Design review of an antibody Fv against a putative pre-16S rRNA nuclease

The target was a putative pre-16S rRNA nuclease from Candidatus Peregrinibacteria.

Target sequence: MRLLSLDVGGKRTGVAYYDDATDIVLPLDTITHPSDEMLIEHVRALCSERNIDRVIVGLPLLPSGKEGAQSRATRAVADRLQATGIDVLLLDERYTTEALDNPDAAAACTLLRTYIERKDRGRS

Starting Fv, numbered sequentially along each chain: VH: QVQLVQSGAEVKKPGASVKVSCKAFGYALKNLLVHWVRQAPGQGLEWVGWIYFDNGKTRYAQKFQGRVTMTRDTSISTAYMELSRLRSDDTAVYYCARLIFFGEPNKHSWGQGTMVTVSS VL: DIQMTQSPSSVSASVGDRVTIACQASQYIGTLLNWYQQRPGKAPQLLIYKASTLQSGVPSRFSGSGSGTDFTLTINSLQPEDFATYYCQQDDLTTTTFGGGTKLEIK

Co-folded model of the target and the binder:
Amino acid sequence: MRLLSLDVGGKRTGVAYYDDATDIVLPLDTITHPSDEMLIEHVRALCSERNIDRVIVGLPLLPSGKEGAQSRATRAVADRLQATGIDVLLLDERYTTEALDNPDAAAACTLLRTYIERKDRGRS
Amino acid sequence: QVQLVQSGAEVKKPGASVKVSCKAFGYALKNLLVHWVRQAPGQGLEWVGWIYFDNGKTRYAQKFQGRVTMTRDTSISTAYMELSRLRSDDTAVYYCARLIFFGEPNKHSWGQGTMVTVSS
Amino acid sequence: DIQMTQSPSSVSASVGDRVTIACQASQYIGTLLNWYQQRPGKAPQLLIYKASTLQSGVPSRFSGSGSGTDFTLTINSLQPEDFATYYCQQDDLTTTTFGGGTKLEIK
């Protein structure tokens, strides 16, 4: 099972990859996108190129746990991705920014690790 | 901007072992995948294996299976490659490298290399 | 295990020439191929990733093409600094294999 995660921002989206054959999480290219259409096109290409089974999209909730404008914008991207035939899951996730050259990818890696850990605990 | 700095050159006899270190400078990199690649004098690049810093998971090229051990110490951001039962054809420069980039083009990095000479 | 076959193993050329270097994968790898340049005594440096995308700072005289199993690196109008050894590398994120290298020598 191959997974992709997205930390969606206004103009930059962090990306991470997981393959259960190796059981490691790898940061990928930051997607720079002037529009949601460009983001969706890039994600579609990446999913085809890397044979991705599921895309995990981080949902940026307010500190209260409620949705704001950023959360609603992220949902719109996820809905458009799902409309193209991609299996998309939204994850309410807090993450720690690592000291990396690519902070967007660090957040995407944390999101993907959280998803995997929760899935594994649910199985045991 | 991960910088990789390796331990110094080593001279070994056949049958001995060598352990090369690779210290990562810059950011603490939970997601760091450190590759080891060697190059015999006048020869091409040969992948030895990788170690994943987060959990210490490894993969070795089949040629080195059983002779190579990779470890890491996350407290000092250092990866190690140990090669045992050395032969004269193990004489090479050994590089550590960050080879998996789907990122910004300027984010790959190679260590400076460690010359290992195996001679009787 | 994926095998990467480069050809030629060496080529002799003059400044201003066009050179093409081939790389063949033993299995389908899509566009997941990188090209490196290595100057004597130095670590390799990334030139091209994803078969055709130039690394930042790489001159436009370098280009890469191909997909699937067959790939080429092309250098148009060779410059003195281009005489080096070139490697293709399969980029399967977790497993990697280098081609045998192509040494580009001044004629």

All structures and binding effects described here were predicted by computation, and none was measured.

The first candidate was heavy-chain p.Tyr52Leu + p.Arg98Trp. Tyr52 had rested on target Ile24 and hydrogen-bonded to target Arg113 and the Val25 backbone, while Arg98 had grazed target Pro27. The predicted interaction lost a great deal of strength against the starting design. No reliable pose emerged, so lost hydrogen bonds and tryptophan's bulk remained only possible causes.

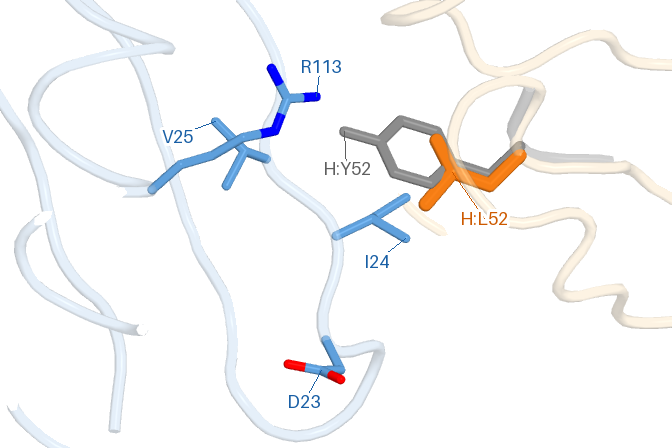
Heavy-chain p.Tyr52Leu is overlaid on the earlier pose, with the old side chain gray, the new one orange, and target Asp23, Ile24, Val25 and Arg113 blue. These views use one predicted model apiece and draw its polar contacts as dashes; only those that persist from model to model count as bonds in the text.

Heavy-chain p.Leu33Trp + p.Trp50Val came with light-chain p.Leu93Ile. Leu33 had touched target Ile24 and Leu26, Trp50 target Ile24, and Leu93 target Tyr17 and Leu26. The prediction on the target: probable severe impairment. The Fv could not be placed with confidence; reshaping these hydrophobic side chains together may have spoiled their fit.

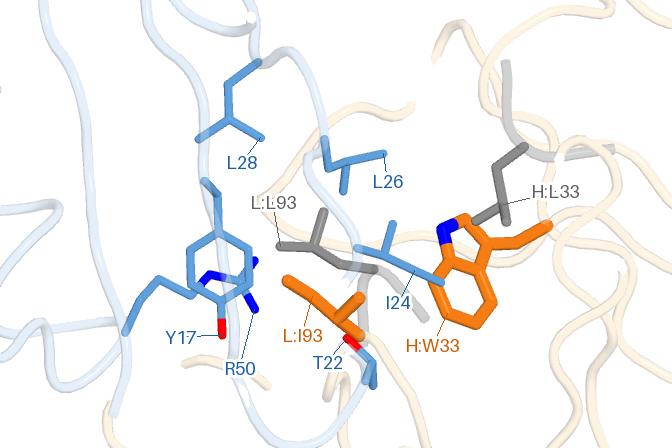
Light-chain p.Leu93Ile and heavy-chain p.Leu33Trp appear with target Tyr17, Ile24 and Leu26.

Heavy-chain p.Asn31Tyr replaced a CDR-H1 residue that had contacted target Pro27 and Cys109 and hydrogen-bonded to target Glu98 and Arg113. In predicted binding, the variant was improved, and it became the current lead. Tyr31 lay against target Pro27, Leu100 and Cys109, suggesting that broader nonpolar contact outweighed the lost hydrogen bonds.

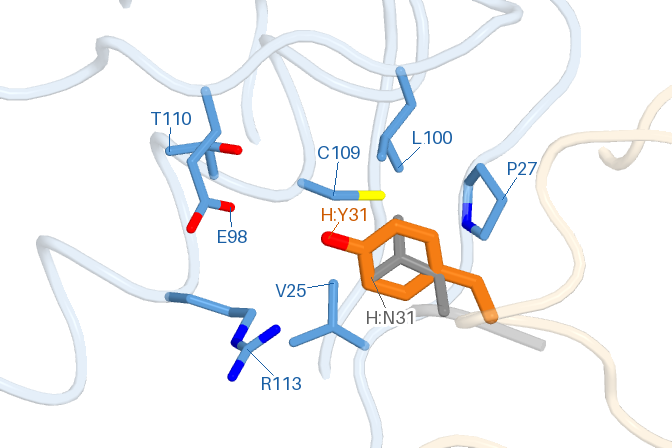
Heavy-chain p.Asn31Tyr appears with target Pro27, Leu100 and Cys109.

Heavy-chain p.Ile100Pro + p.Glu104Ser came with light-chain p.Gly30Asn. Of the old residues, only Glu104 had made steady contact, with target Leu28. The modelled interaction gained strength over the current lead, and all three changes were kept. Ser104 still touched target Leu28, Asn30 hydrogen-bonded to the target Glu49 backbone, and heavy-chain Lys107 reached target Pro27. Pro100 made no steady contact but may have stiffened CDR-H3. No single change could be credited.

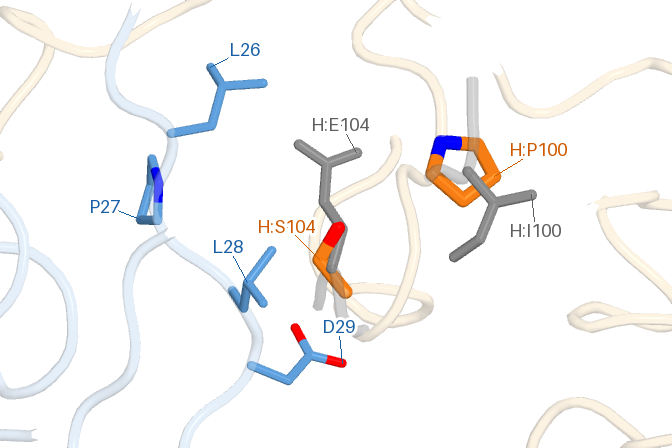
Heavy-chain p.Ile100Pro + p.Glu104Ser appears with target Pro27, Leu28 and Asp29.

In heavy-chain p.Ala28Asn + p.Ser104Glu + p.Asn106Asp, the old residues had respectively grazed target Ala106, touched target Leu28 and hydrogen-bonded to target Asp29. The prediction was a probable wash, and the lead stood. Asn28 and Asp106 lacked steady contacts, and Glu104 sat near the like-charged target Asp29. A new salt bridge from heavy-chain Lys57 to target Asp23 may have compensated.

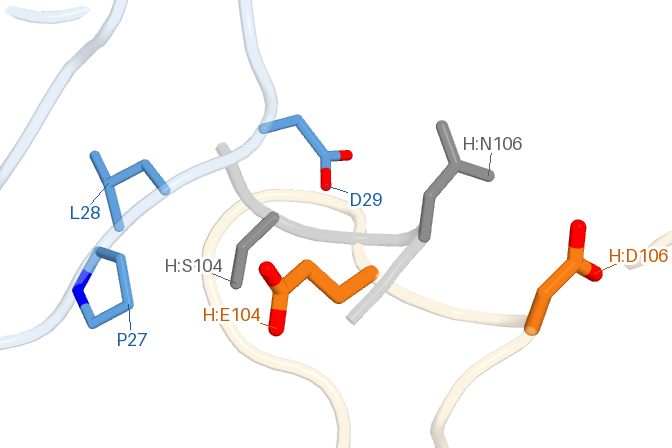
Heavy-chain p.Ser104Glu + p.Asn106Asp appears with target Leu28 and Asp29.

Heavy-chain p.Phe101Ser + p.Gly103Arg + p.Asn106His altered CDR-H3. Phe101 had covered target Tyr17, Leu26, Leu28 and Arg50, while Gly103 and Asn106 had hydrogen-bonded to target Asp29. Computed binding was impaired, and the candidate was dropped. Ser101 and Arg103 made backbone hydrogen bonds to target Arg50 and Asp29 respectively, and His106 made no steady contact. Losing the aromatic cover plausibly contributed.

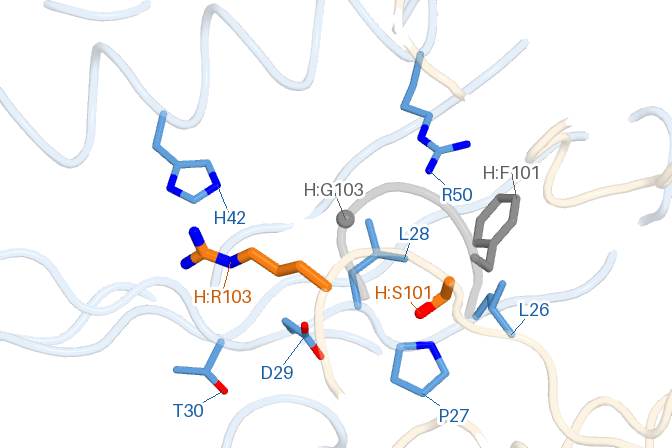
Heavy-chain p.Phe101Ser + p.Gly103Arg appears with target Leu26, Leu28, Asp29 and Arg50.

Heavy-chain p.Phe101Tyr + p.Ser104Glu changed the same phenylalanine and the serine on target Leu28. The predicted interaction kept the strength of the current lead without displacing it. Tyr101 retained target Leu26 and Leu28 and hydrogen-bonded to the target Pro27 backbone. Glu104 bonded to the backbone of target Asp29 despite their like charges, perhaps offset by a new salt bridge from heavy-chain Lys107 to that aspartate.

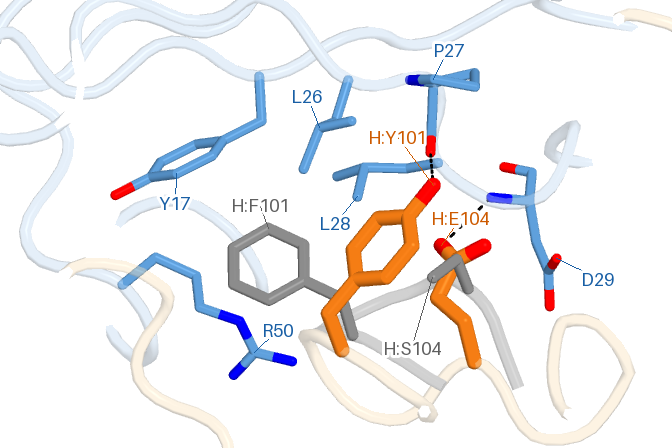
Heavy-chain p.Phe101Tyr + p.Ser104Glu appears with target Leu26, Pro27, Leu28 and Asp29.

Heavy-chain p.Asn55His replaced a CDR-H2 residue that had only brushed target Asp23. The computed verdict: a probable wash, leaving the lead in place. His55 lay against that aspartate and hydrogen-bonded to its backbone, but contacts lost elsewhere may have cancelled any benefit.

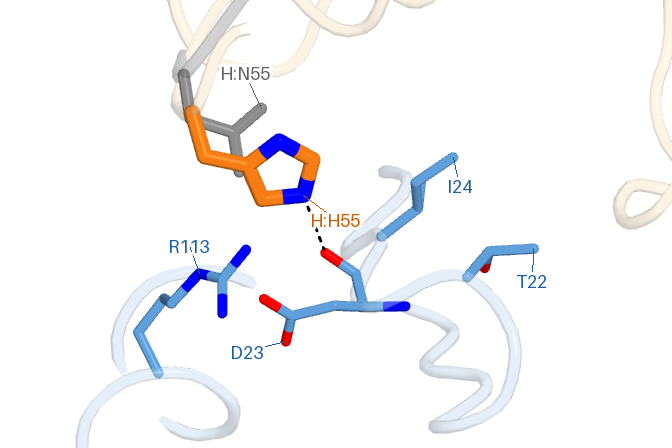
Heavy-chain p.Asn55His appears with target Asp23 and Ile24.

In heavy-chain p.Leu33Phe + p.Asn106Gln, the leucine had touched target Ile24 and Leu26, and the asparagine had bonded to target Asp29. Predicted binding was greatly impaired, and the lead stood. No dependable pose was obtained. Both candidates that enlarged heavy-chain Leu33 fared this way, hinting at limited room, though neither isolated the change.

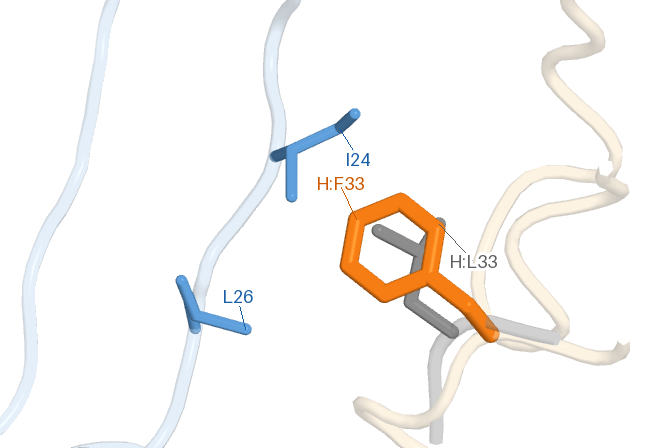
Heavy-chain p.Leu33Phe appears with target Ile24 and Leu26.

Heavy-chain p.Phe101Lys + p.Phe102Asp replaced rings that together had covered target Tyr17, Leu26, Leu28, Leu46, Glu49 and Arg50. The modelled interaction lost strength against the current lead, which was retained. Lys101 only skimmed the target, while Asp102 touched target Leu28 and formed a salt bridge with target Arg50 but sat near target Glu49. Charged groups probably suited this largely hydrophobic patch poorly.

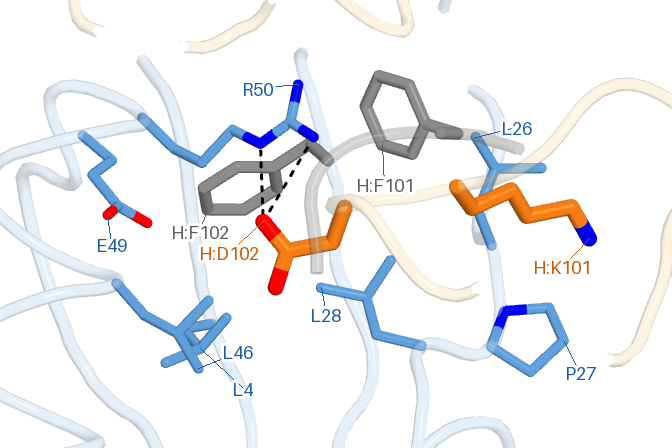
Heavy-chain p.Phe101Lys + p.Phe102Asp appears with target Leu28, Glu49 and Arg50.

In heavy-chain p.Ala28Asp + p.Phe102Val, the alanine had grazed target Ala106, and the ring had contacted target Tyr17, Leu28, Leu46, Glu49 and Arg50. The prediction was a probable improvement, making this the current lead. Val102 touched only target Glu49 and Arg50, and Asp28 had no steady partner. Target Asp29 gained a backbone hydrogen bond from heavy-chain Ser104 and a salt bridge from heavy-chain Lys107. The smaller valine may have let CDR-H3 settle there, although its effect was not isolated.

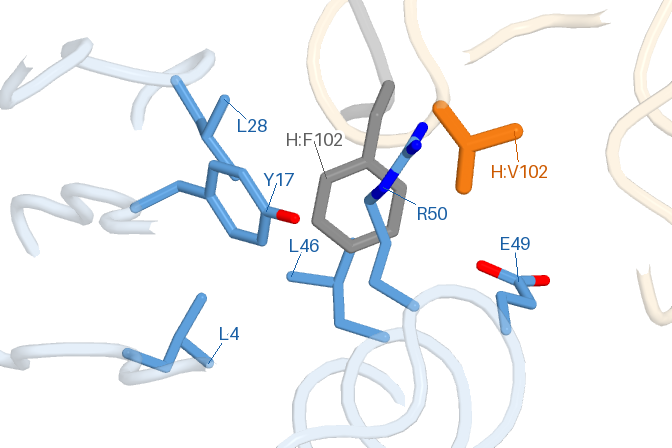
Heavy-chain p.Phe102Val appears with target Leu46, Glu49 and Arg50.

Light-chain p.Thr94Val changed a CDR-L3 residue resting on target Ala21. Expected binding was unchanged, and threonine stayed. Val94 lightly brushed target Asp19, Ala21 and Thr22, suggesting that the hydroxyl mattered little.

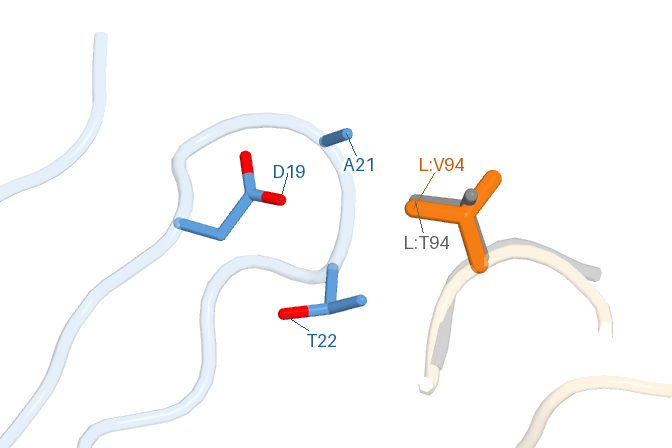
Light-chain p.Thr94Val appears with target Asp19, Ala21 and Thr22.

Heavy-chain p.Asp28Asn + p.Val102Phe replaced the unpartnered aspartate and the valine on target Glu49 and Arg50. The predicted interaction weakened against the current lead, and neither change was kept. Asn28 reached target Asn102 and the restored ring reached target Leu46, but heavy-chain Lys107 lost its salt bridge to target Asp29. That pairing may have been worth more than the added packing.

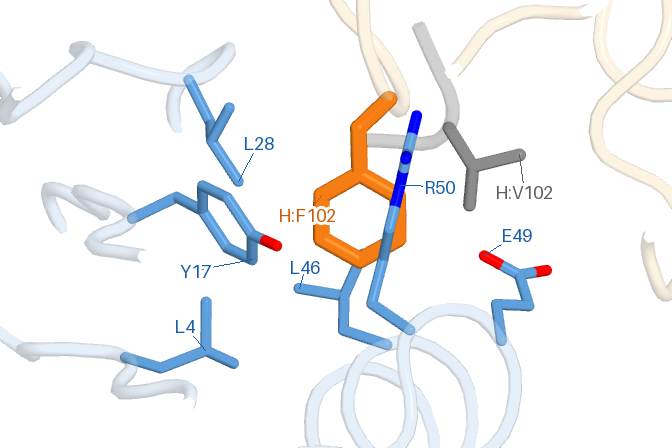
Heavy-chain p.Val102Phe appears with target Leu46, Glu49 and Arg50.

Heavy-chain p.Tyr52Phe altered a residue that had touched target Ile24 and Leu26 and hydrogen-bonded to the target Val25 backbone. The prediction on the target: a probable wash, so tyrosine stayed. Phe52 lay against the same residues without the hydrogen bond, implying that the ring mattered more than its hydroxyl.

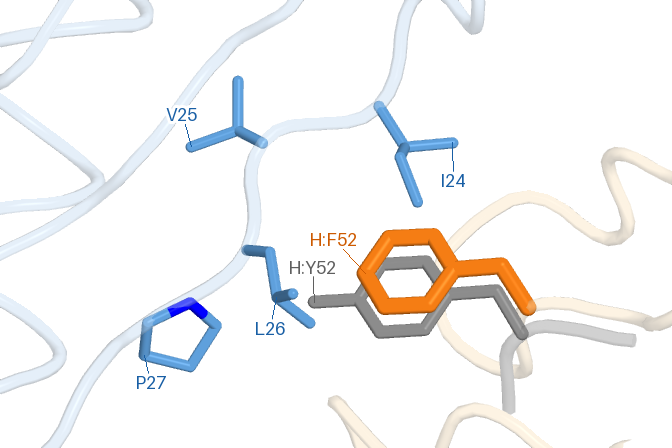
Heavy-chain p.Tyr52Phe appears with target Ile24, Val25 and Leu26.

In heavy-chain p.Asp54Glu + p.Phe101Tyr, the aspartate had paired with target Arg113, and the ring had covered target Tyr17, Leu26, Leu28 and Arg50. Modelled binding was impaired, and the lead stood. Glu54 preserved the salt bridge, but Tyr101 kept only the leucines, and heavy-chain Ser104 and Lys107 lost their bonds to target Asp29. Those losses may have been responsible, though tyrosine had been tolerated earlier in different company.

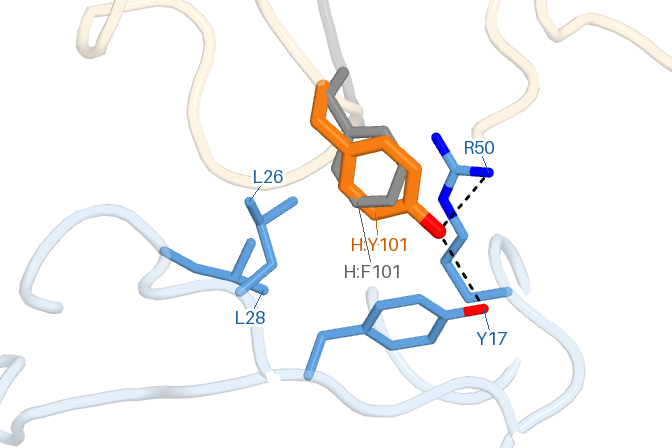
Heavy-chain p.Phe101Tyr appears with target Tyr17, Leu26, Leu28 and Arg50.

Heavy-chain p.Gly103Asn came with light-chain p.Asn30Lys. Gly103 had bonded backbone to backbone with target Asp29, and Asn30 to the backbone of target Ser48 and Glu49. The computed interaction lost strength against the current lead, and the candidate was set aside. Lys30 hydrogen-bonded to target Asn51 and the Ser48 backbone, while Asn103 merely grazed target Leu28, Asp29 and Leu46. The close backbone pairing may have depended on glycine.

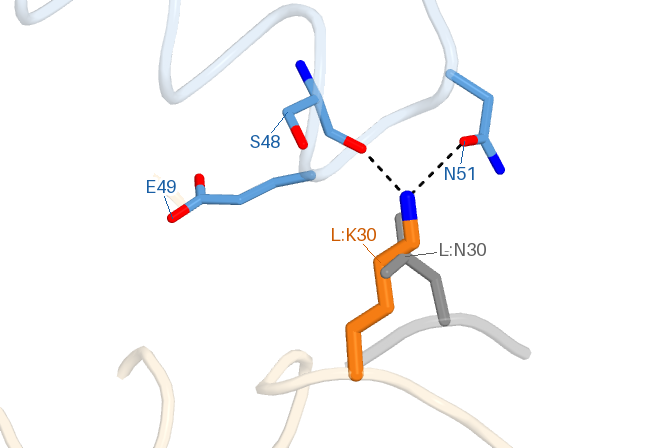
Light-chain p.Asn30Lys appears with target Ser48, Glu49 and Asn51.

The best design overall carried heavy-chain p.Ala28Asp + p.Asn31Tyr + p.Ile100Pro + p.Phe102Val + p.Glu104Ser and light-chain p.Gly30Asn. It was predicted to bind far better than the start, with a confidently modelled interface.

Final sequence: VH: QVQLVQSGAEVKKPGASVKVSCKAFGYDLKYLLVHWVRQAPGQGLEWVGWIYFDNGKTRYAQKFQGRVTMTRDTSISTAYMELSRLRSDDTAVYYCARLPFVGSPNKHSWGQGTMVTVSS VL: DIQMTQSPSSVSASVGDRVTIACQASQYINTLLNWYQQRPGKAPQLLIYKASTLQSGVPSRFSGSGSGTDFTLTINSLQPEDFATYYCQQDDLTTTTFGGGTKLEIK

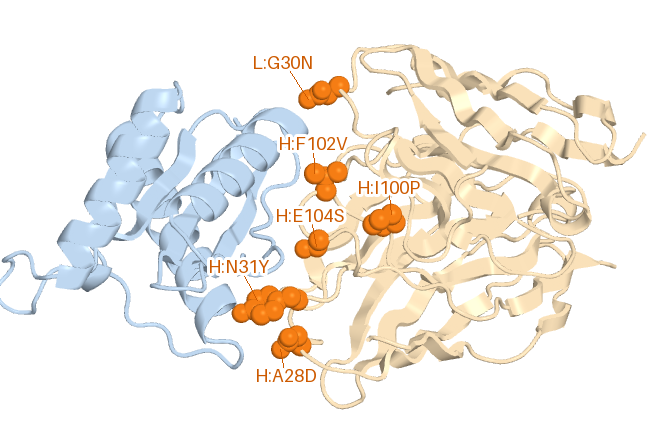
The whole final complex shows the target in pale blue, the binder in pale orange and the changed side chains as orange spheres.

The predictions favored aromatic cover along target Ile24 to Leu28, supplied by heavy-chain Tyr31, Trp50, Phe101 and either tyrosine or phenylalanine at 52. They also favored engaging target Asp29 through heavy-chain Gly103, Ser104 and Lys107, alongside the compact Val102, whose benefit was never separated from that of heavy-chain Asp28. Around this core, heavy-chain Asp54 and Lys57 paired with target Arg113 and Asp23, light-chain Lys50 and Asp91 paired with target Glu49 and Arg50, and light-chain Asn30 bonded to the nearby target backbone. The changes to avoid, all inferred from combined candidates, were in the heavy chain: aromatic bulk at 33, loss of the ring at 50, 52 or 101, tryptophan at 98, charges at 101 and 102, and larger residues in place of Gly103.